# Reshaping a minibinder against a DUF1636 protein

A lone tryptophan sat in a loop of the binding site on the target, a DUF1636 domain-containing protein from Alphaproteobacteria. The strands and loops of that site faced a 65-residue minibinder. All structures and outcomes here were predicted computationally, and none was tested in the laboratory.

Target sequence: MSLYLQICQSCLPVEDKTLPDDAAFMNLQAALQTAGFEARIVSAPCLGVCSAPTSLTLQSEKRASYIFKDIDLKRDQADIIATCRLYLDSDNGWIEDARECGRLRHLLHAKIPAI

Starting binder: SLRRVRLYAASVAADYPKDYDKALRKFLKMARKMAPGLSEKELIEIFREMFEFFQKNPASKWAND

A model of the two together, with the target as the first chain:
Amino acid sequence: MSLYLQICQSCLPVEDKTLPDDAAFMNLQAALQTAGFEARIVSAPCLGVCSAPTSLTLQSEKRASYIFKDIDLKRDQADIIATCRLYLDSDNGWIEDARECGRLRHLLHAKIPAI
Amino acid sequence: SLRRVRLYAASVAADYPKDYDKALRKFLKMARKMAPGLSEKELIEIFREMFEFFQKNPASKWAND
Repeated sequence: MSLYLQICQSCLPVEDKTLPDDAAFMNLQAALQTAGFEARIVSAPCLGVCSAPTSLTLQSEKRASYIFKDIDLKRDQADIIATCRLYLDSDNGWIEDARECGRLRHLLHAKIPAI
Repeated sequence: SLRRVRLYAASVAADYPKDYDKALRKFLKMARKMAPGLSEKELIEIFREMFEFFQKNPASKWAND
């Protein structure tokens, strides 16, 4: 089961975007692997949240999607991991109780129902 | 794609939750480029669905429940 984390820090066209290569991003990739997620971090098209970078979108097949704003890749790694676990443990991506999401509880920009 | 258009609609609805007309105009400007194969009527319906969903499920509700 594939989890897609879309990270956006700029309003560049999607073909010109690259994923960050700094230590915070690298640590997040390692933390996801250590937690055992089959997760893929990709560049995302601009969603208009550029005044509140970094944005993070959680997506998976047949699940709801979540757009978060104001993500701090250094600060929020544990909360991102906890949120991913809750997301994947749900049937349709609905996280009914956001208290375990830590700081991400307060960073939700929008929720999108599953198709 | 439809998924990308829905993500953008939800994002715009979240930015302008009290001004449907302004939000719709902003959405349509970009959405026409994202999905040139969808008619304006189809794009408006997608946006209305996402805007109504946000009204019932605002991000603040998720944080406080």

The binder met the target through helix 1, helix 3 and a C-terminal loop. Each candidate made swaps in the incumbent, the best binder so far, which was initially the starting design.

## 1. A59->M and A63->D

In the binder's loop, A59 rested on target L108, and A63's backbone hydrogen-bonded to target R105. My read on the prediction was probably no real difference in affinity, so the incumbent stayed. M59 made a backbone hydrogen bond with target K111, while D63 formed a salt bridge with that lysine and bonded to target W94. Contacts lost by binder R6 and L7 may have offset these gains.

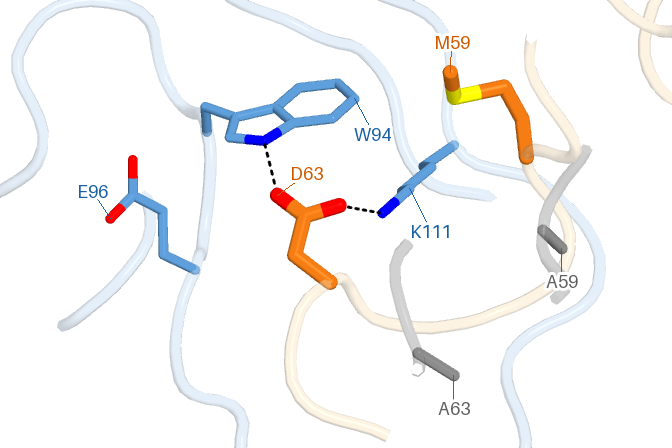
A59->M and A63->D near target W94 and K111, with the old binder laid onto the new pose (old side chains gray, new orange, target blue). These views use one predicted model apiece and draw its polar contacts as dashes; the description keeps to bonds found in a majority of the models.

## 2. L7->A, Y8->R and A10->V

On helix 1, L7 lay against target T57, Q59, I67 and I112, Y8 against target L47, and A10 against target I112. For these swaps, predicted binding was lower. No reliable pose emerged. Shrinking the leucine and putting a charge beside target L47 may both have cost hydrophobic contact.

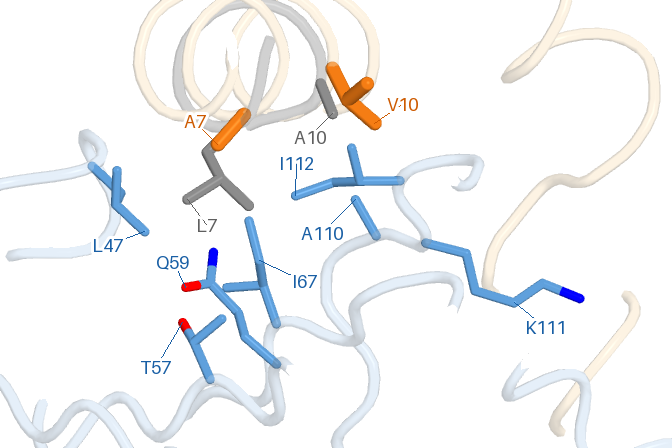
L7->A and A10->V near target T57, Q59, I67 and I112.

## 3. F54->H and A59->L

F54 on helix 3 grazed target H109, and loop residue A59 touched target L108. Bearing these swaps, the binder was predicted to bind about as strongly. H54 hydrogen-bonded to target K111's backbone, and L59 spread across target L108 through K111, but the added contacts did not displace the incumbent.

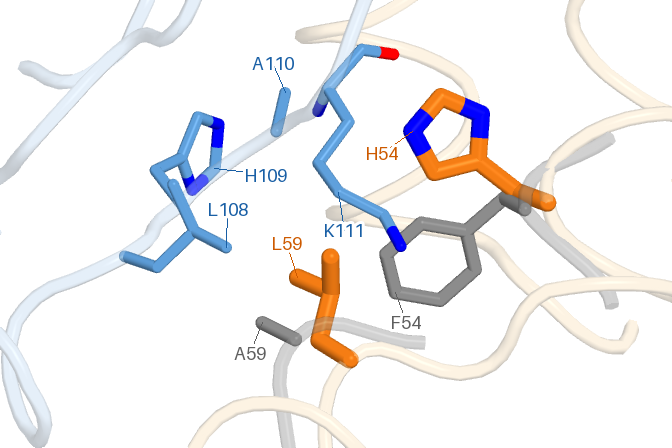
A59->L and F54->H beside target L108 through K111.

## 4. R3->K, A10->I and D15->P

Along helix 1, R3 leaned on target Q59, A10 touched target I112, and D15 brushed target G48 and H109. The swaps left predicted affinity about level and were not kept. I10 reached target A110 and I112, and P15 met target H109. Weaker contacts from binder K3, R6 and M50 perhaps cancelled any benefit.

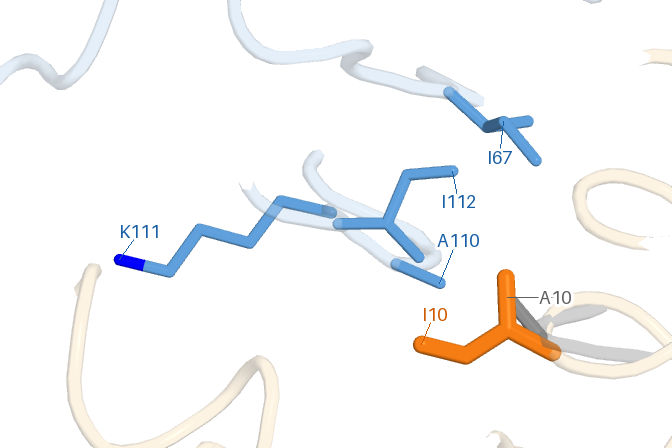
A10->I near target I67, A110 and I112.

## 5. D15->W, M34->Y and A63->G

D15 skimmed target G48 and H109, M34 on helix 2 grazed target C46, and A63 bonded to target R105. I read the modelled affinity as probably unchanged, and the incumbent held. W15 hydrogen-bonded to target G48 and H109, and Y34 to target C46's backbone. G63 lost the bond to target R105, possibly balancing those gains.

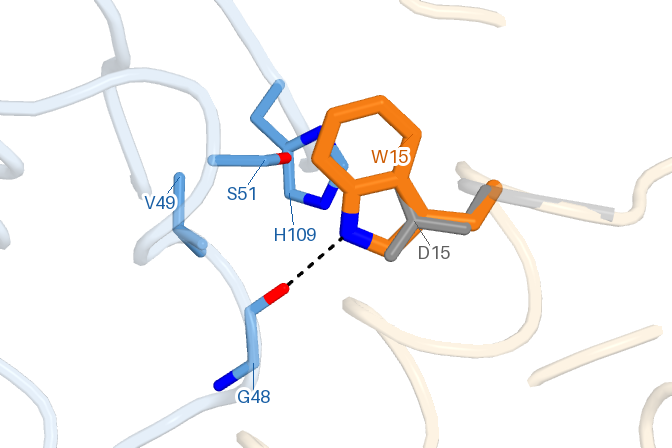
D15->W near target G48, V49 and H109.

## 6. S11->G, D15->E and W62->F

S11 on helix 1 hydrogen-bonded to target H109 and the backbone of target L47, while D15 made only glancing contact. Loop residue W62 filled a pocket of target Y66, F68, I95, A98, C101, R105 and L108, bonding to I95's backbone. For this trio, computed binding was lower.

F62 still occupied the pocket, and E15 bonded to target S51. However, glycine and phenylalanine cannot make the side-chain hydrogen bonds of serine and tryptophan, a plausible source of the loss.

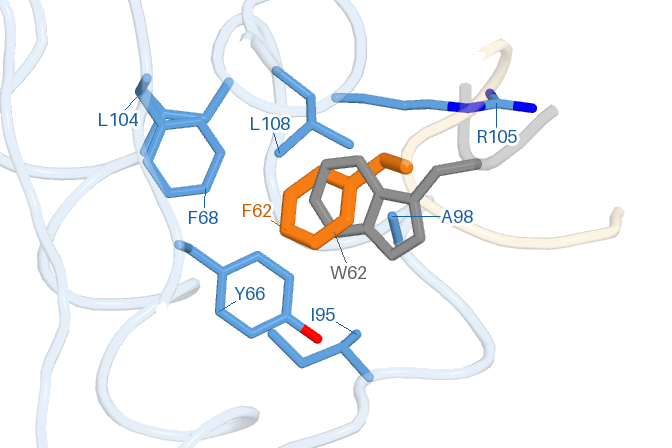
W62->F among target Y66, F68, I95 and L108.

## 7. M50->V and W62->V

M50 on helix 3 rested on target P113, and W62 occupied the pocket. Bearing both valines, the binder was expected to bind less strongly. V50 only brushed target I112, while V62 kept target A98, R105 and L108 but lost the aromatic lining. Valine was probably too short at one or both positions.

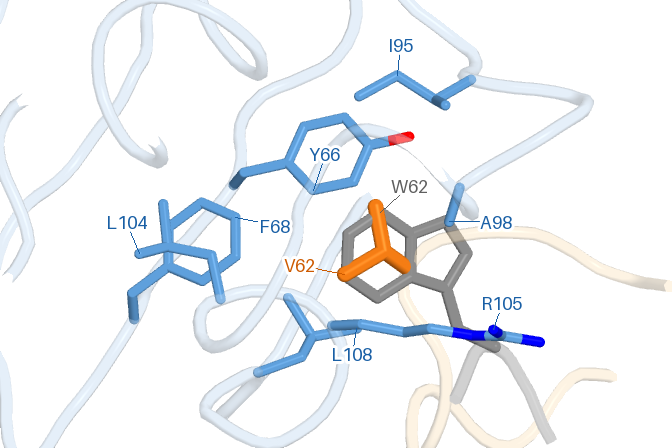
W62->V among target Y66, F68, A98 and L108.

## 8. L7->Y, F53->L and A63->V

L7 sat against the target's strands, F53 on helix 3 touched target W94, K111 and P113, and A63 bonded to target R105. These swaps severely compromised predicted affinity. Without a dependable pose, crowding by tyrosine and loss of the F53 ring remained only possible explanations.

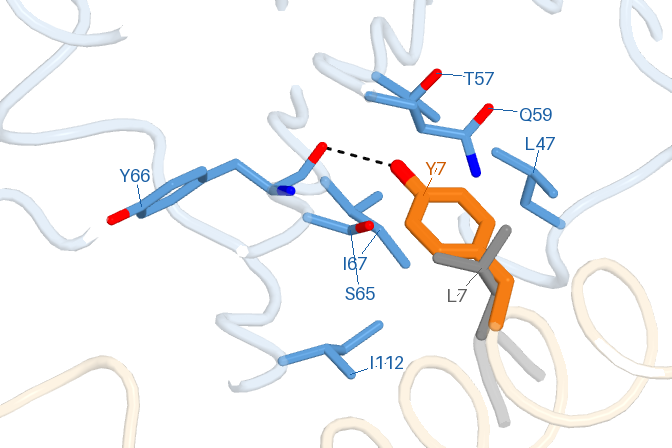
L7->Y near target T57, Q59, I67 and I112.

## 9. L7->Y and M50->I

L7 nestled against target I67 and its neighbours, while M50 met target P113. My read on this prediction was a probable loss in affinity. The binder again could not be placed with confidence. Sharing Y7 with candidate 8 suggested that the ring fitted poorly, although it was never tried alone.

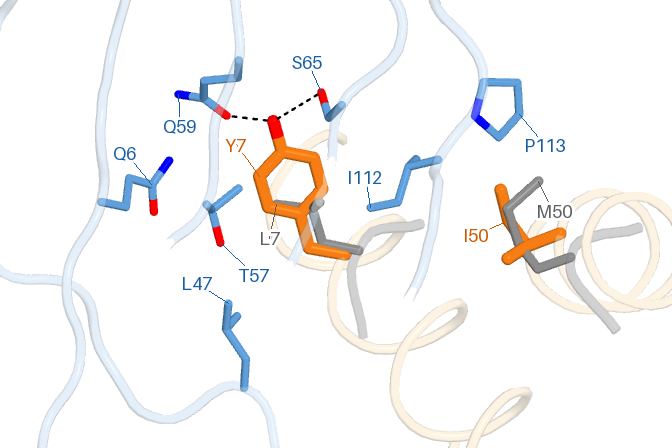
L7->Y and M50->I near target T57, Q59, I112 and P113.

## 10. D15->W, F53->Y and A59->D

D15 grazed target G48 and H109, F53 lay on target W94, K111 and P113, and A59 touched target L108. For this set, modelled binding was lower. W15 contacted target V49, A52 and H109, but Y53 kept only target P113, and D59 had no lasting partner. Since W15 was tolerated in candidate 5, the added polarity at 53 or 59 seemed the likelier cause.

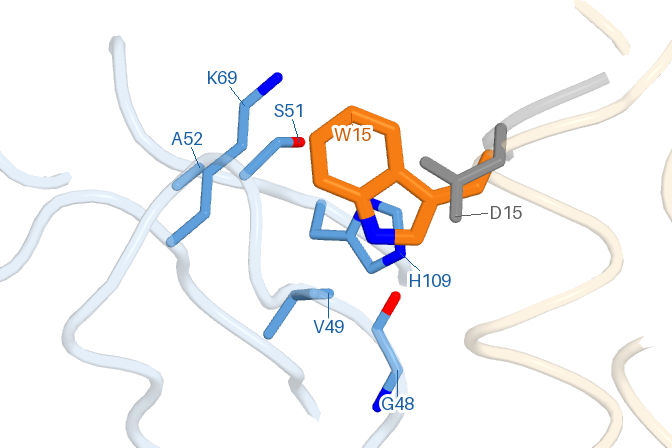
D15->W near target V49, A52 and H109.

## 11. E49->K and M50->I

On helix 3, E49 made no stable target contact, and M50 touched target P113. Bearing these swaps, the binder was predicted to bind less strongly. K49 stayed unengaged and I50 still met the proline, so the contacts did not explain the drop. Charge reversal or isoleucine's weaker preference for helices might have contributed.

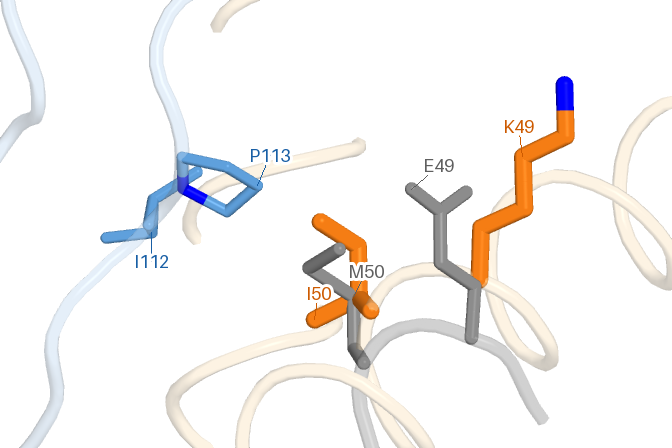
M50->I and E49->K with target I112 and P113.

## 12. A14->H, W62->Y and A63->E

A14 on helix 1 touched target H109, W62 filled the pocket, and A63 bonded to target R105. The swaps sharply reduced computed affinity and left no trustworthy pose. Tyrosine's hydroxyl may have suited the largely hydrophobic pocket poorly, but the other swaps could also have been responsible.

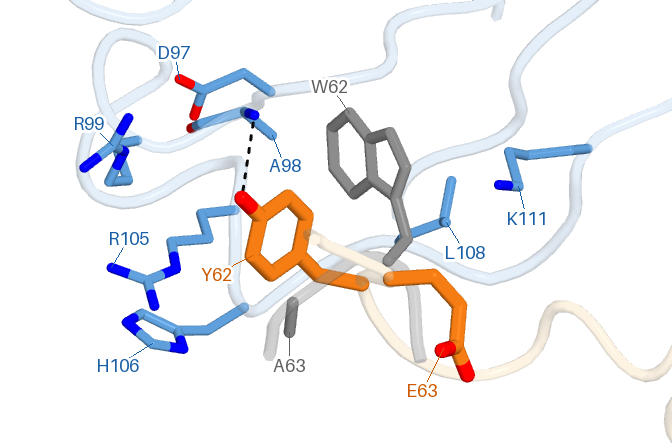
W62->Y and A63->E near target A98, R105 and L108.

## 13. D15->E, F53->K and A63->L

D15 brushed target G48 and H109, F53 covered target W94, K111 and P113, and A63 bonded to target R105. I read the computed result as a probable loss in affinity. E15 remained marginal, and L63 kept the backbone bond while reaching target H106. K53 held no steady contact, suggesting that a flexible, charged chain could not replace a ring against tryptophan and proline.

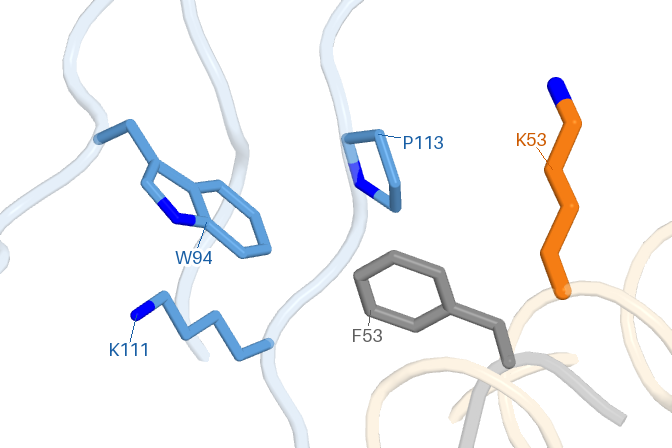
F53->K near target W94, K111 and P113.

## 14. S11->N, F53->Y and W62->S

S11 bonded to target L47 and H109, F53 lay on the patch around target W94, and W62 sat in the pocket. For this combination, predicted binding was far lower, with no convincing pose. Serine was presumably too small to fill the pocket, though its effect could not be separated from the others.

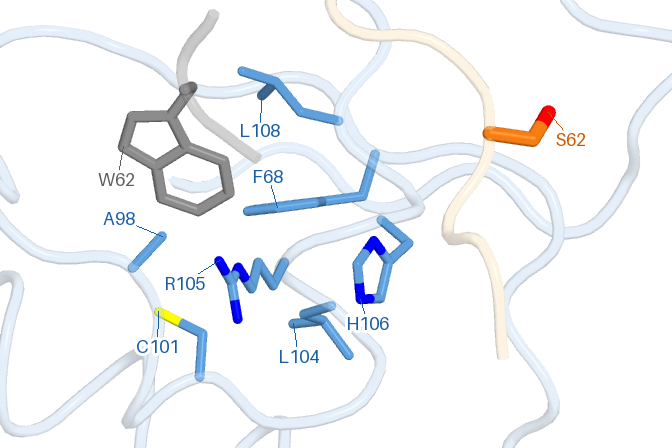
W62->S near target F68, A98, R105 and L108, with the variant laid onto the earlier design's pose.

## 15. R3->M, D15->Q and M50->L

R3 leaned on target Q59, D15 skimmed target G48 and H109, and M50 touched target P113. Bearing these swaps, the binder was predicted to bind more strongly, and it became the incumbent.

M3 kept the contact with target Q59, Q15 hydrogen-bonded to the backbone of target L47 and G48, and L50 covered target I112 and P113. Glutamine can donate hydrogen bonds to backbone carbonyls, unlike charged aspartate or glutamate, and leucine suits a helix better than valine or isoleucine. Either may have helped, but no swap was isolated.

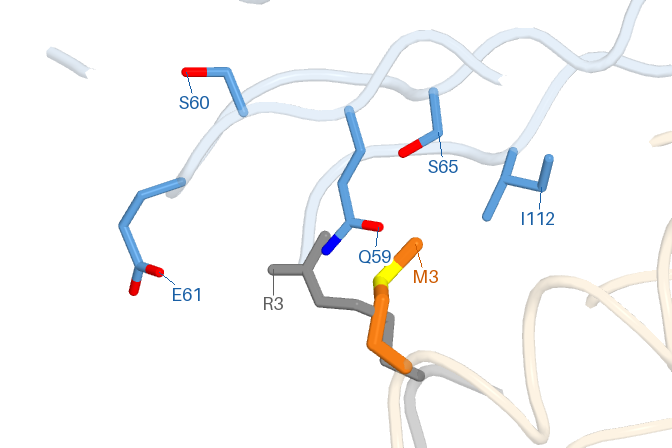
R3->M near target Q59, S60 and S65.

## 16. R4->N and K22->L

In the new incumbent, R4 on helix 1 rested on target P45, while K22 on helix 2 had no regular target partner. The swaps greatly boosted predicted affinity, and both were kept.

N4 stayed against target P45 and hydrogen-bonded to target Q6, a pairing well suited to amide side chains. Elsewhere, binder Q15 and A59 gained contacts while R6, L7 and A14 lost some. L22 remained unengaged but might have stabilized the binder's fold, so the credit could not go to N4 alone.

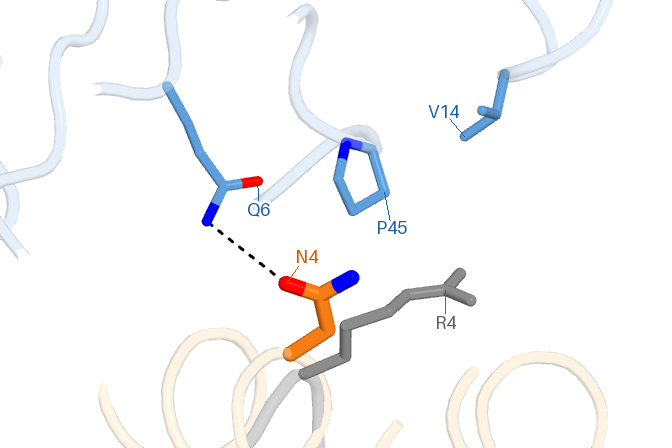
R4->N near target Q6, V14 and P45.

## The resulting design

Candidate 16 was the best overall, with predicted binding far stronger than at the start. It carried R3->M, R4->N, D15->Q, K22->L and M50->L.

Final binder: SLMNVRLYAASVAAQYPKDYDLALRKFLKMARKMAPGLSEKELIEIFRELFEFFQKNPASKWAND

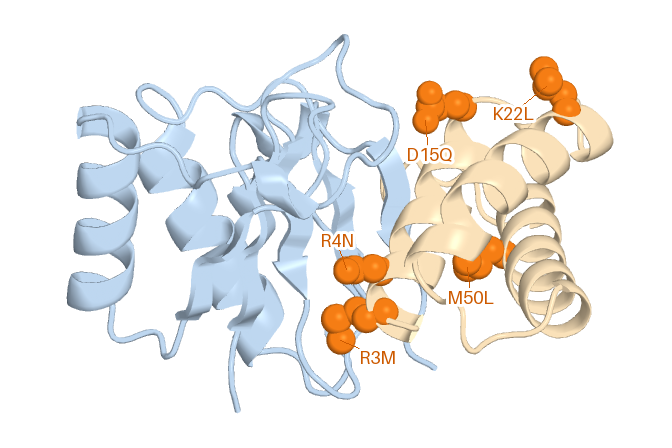
The whole final complex, with the target pale blue, the binder pale orange and the changed side chains as orange spheres.

## What the target wanted from a binder

The predictions favored keeping an aliphatic L7 against the target's strands, a small hydrogen-bonding S11 beside target L47 and H109, an aromatic F53 on target W94 and P113, and the large W62 in the pocket lined by target Y66 and F68. Every candidate that altered one of these fared worse, although always with other swaps present.

Around that core, the predictions favored neutral amides at binder positions 4 and 15, bonding to target Q6 and the backbone of target G48, and leucine at 50 against target P113. Binder M3 and L22 accompanied those gains, with their own contributions unresolved.

Extra bulk at binder positions 10, 15 and 59 could add contacts without improving predicted binding. The changes to avoid appeared to be smaller residues at 62, alanine or tyrosine at 7, replacement of the serine at 11, added polarity at 53, and beta-branched side chains at 50.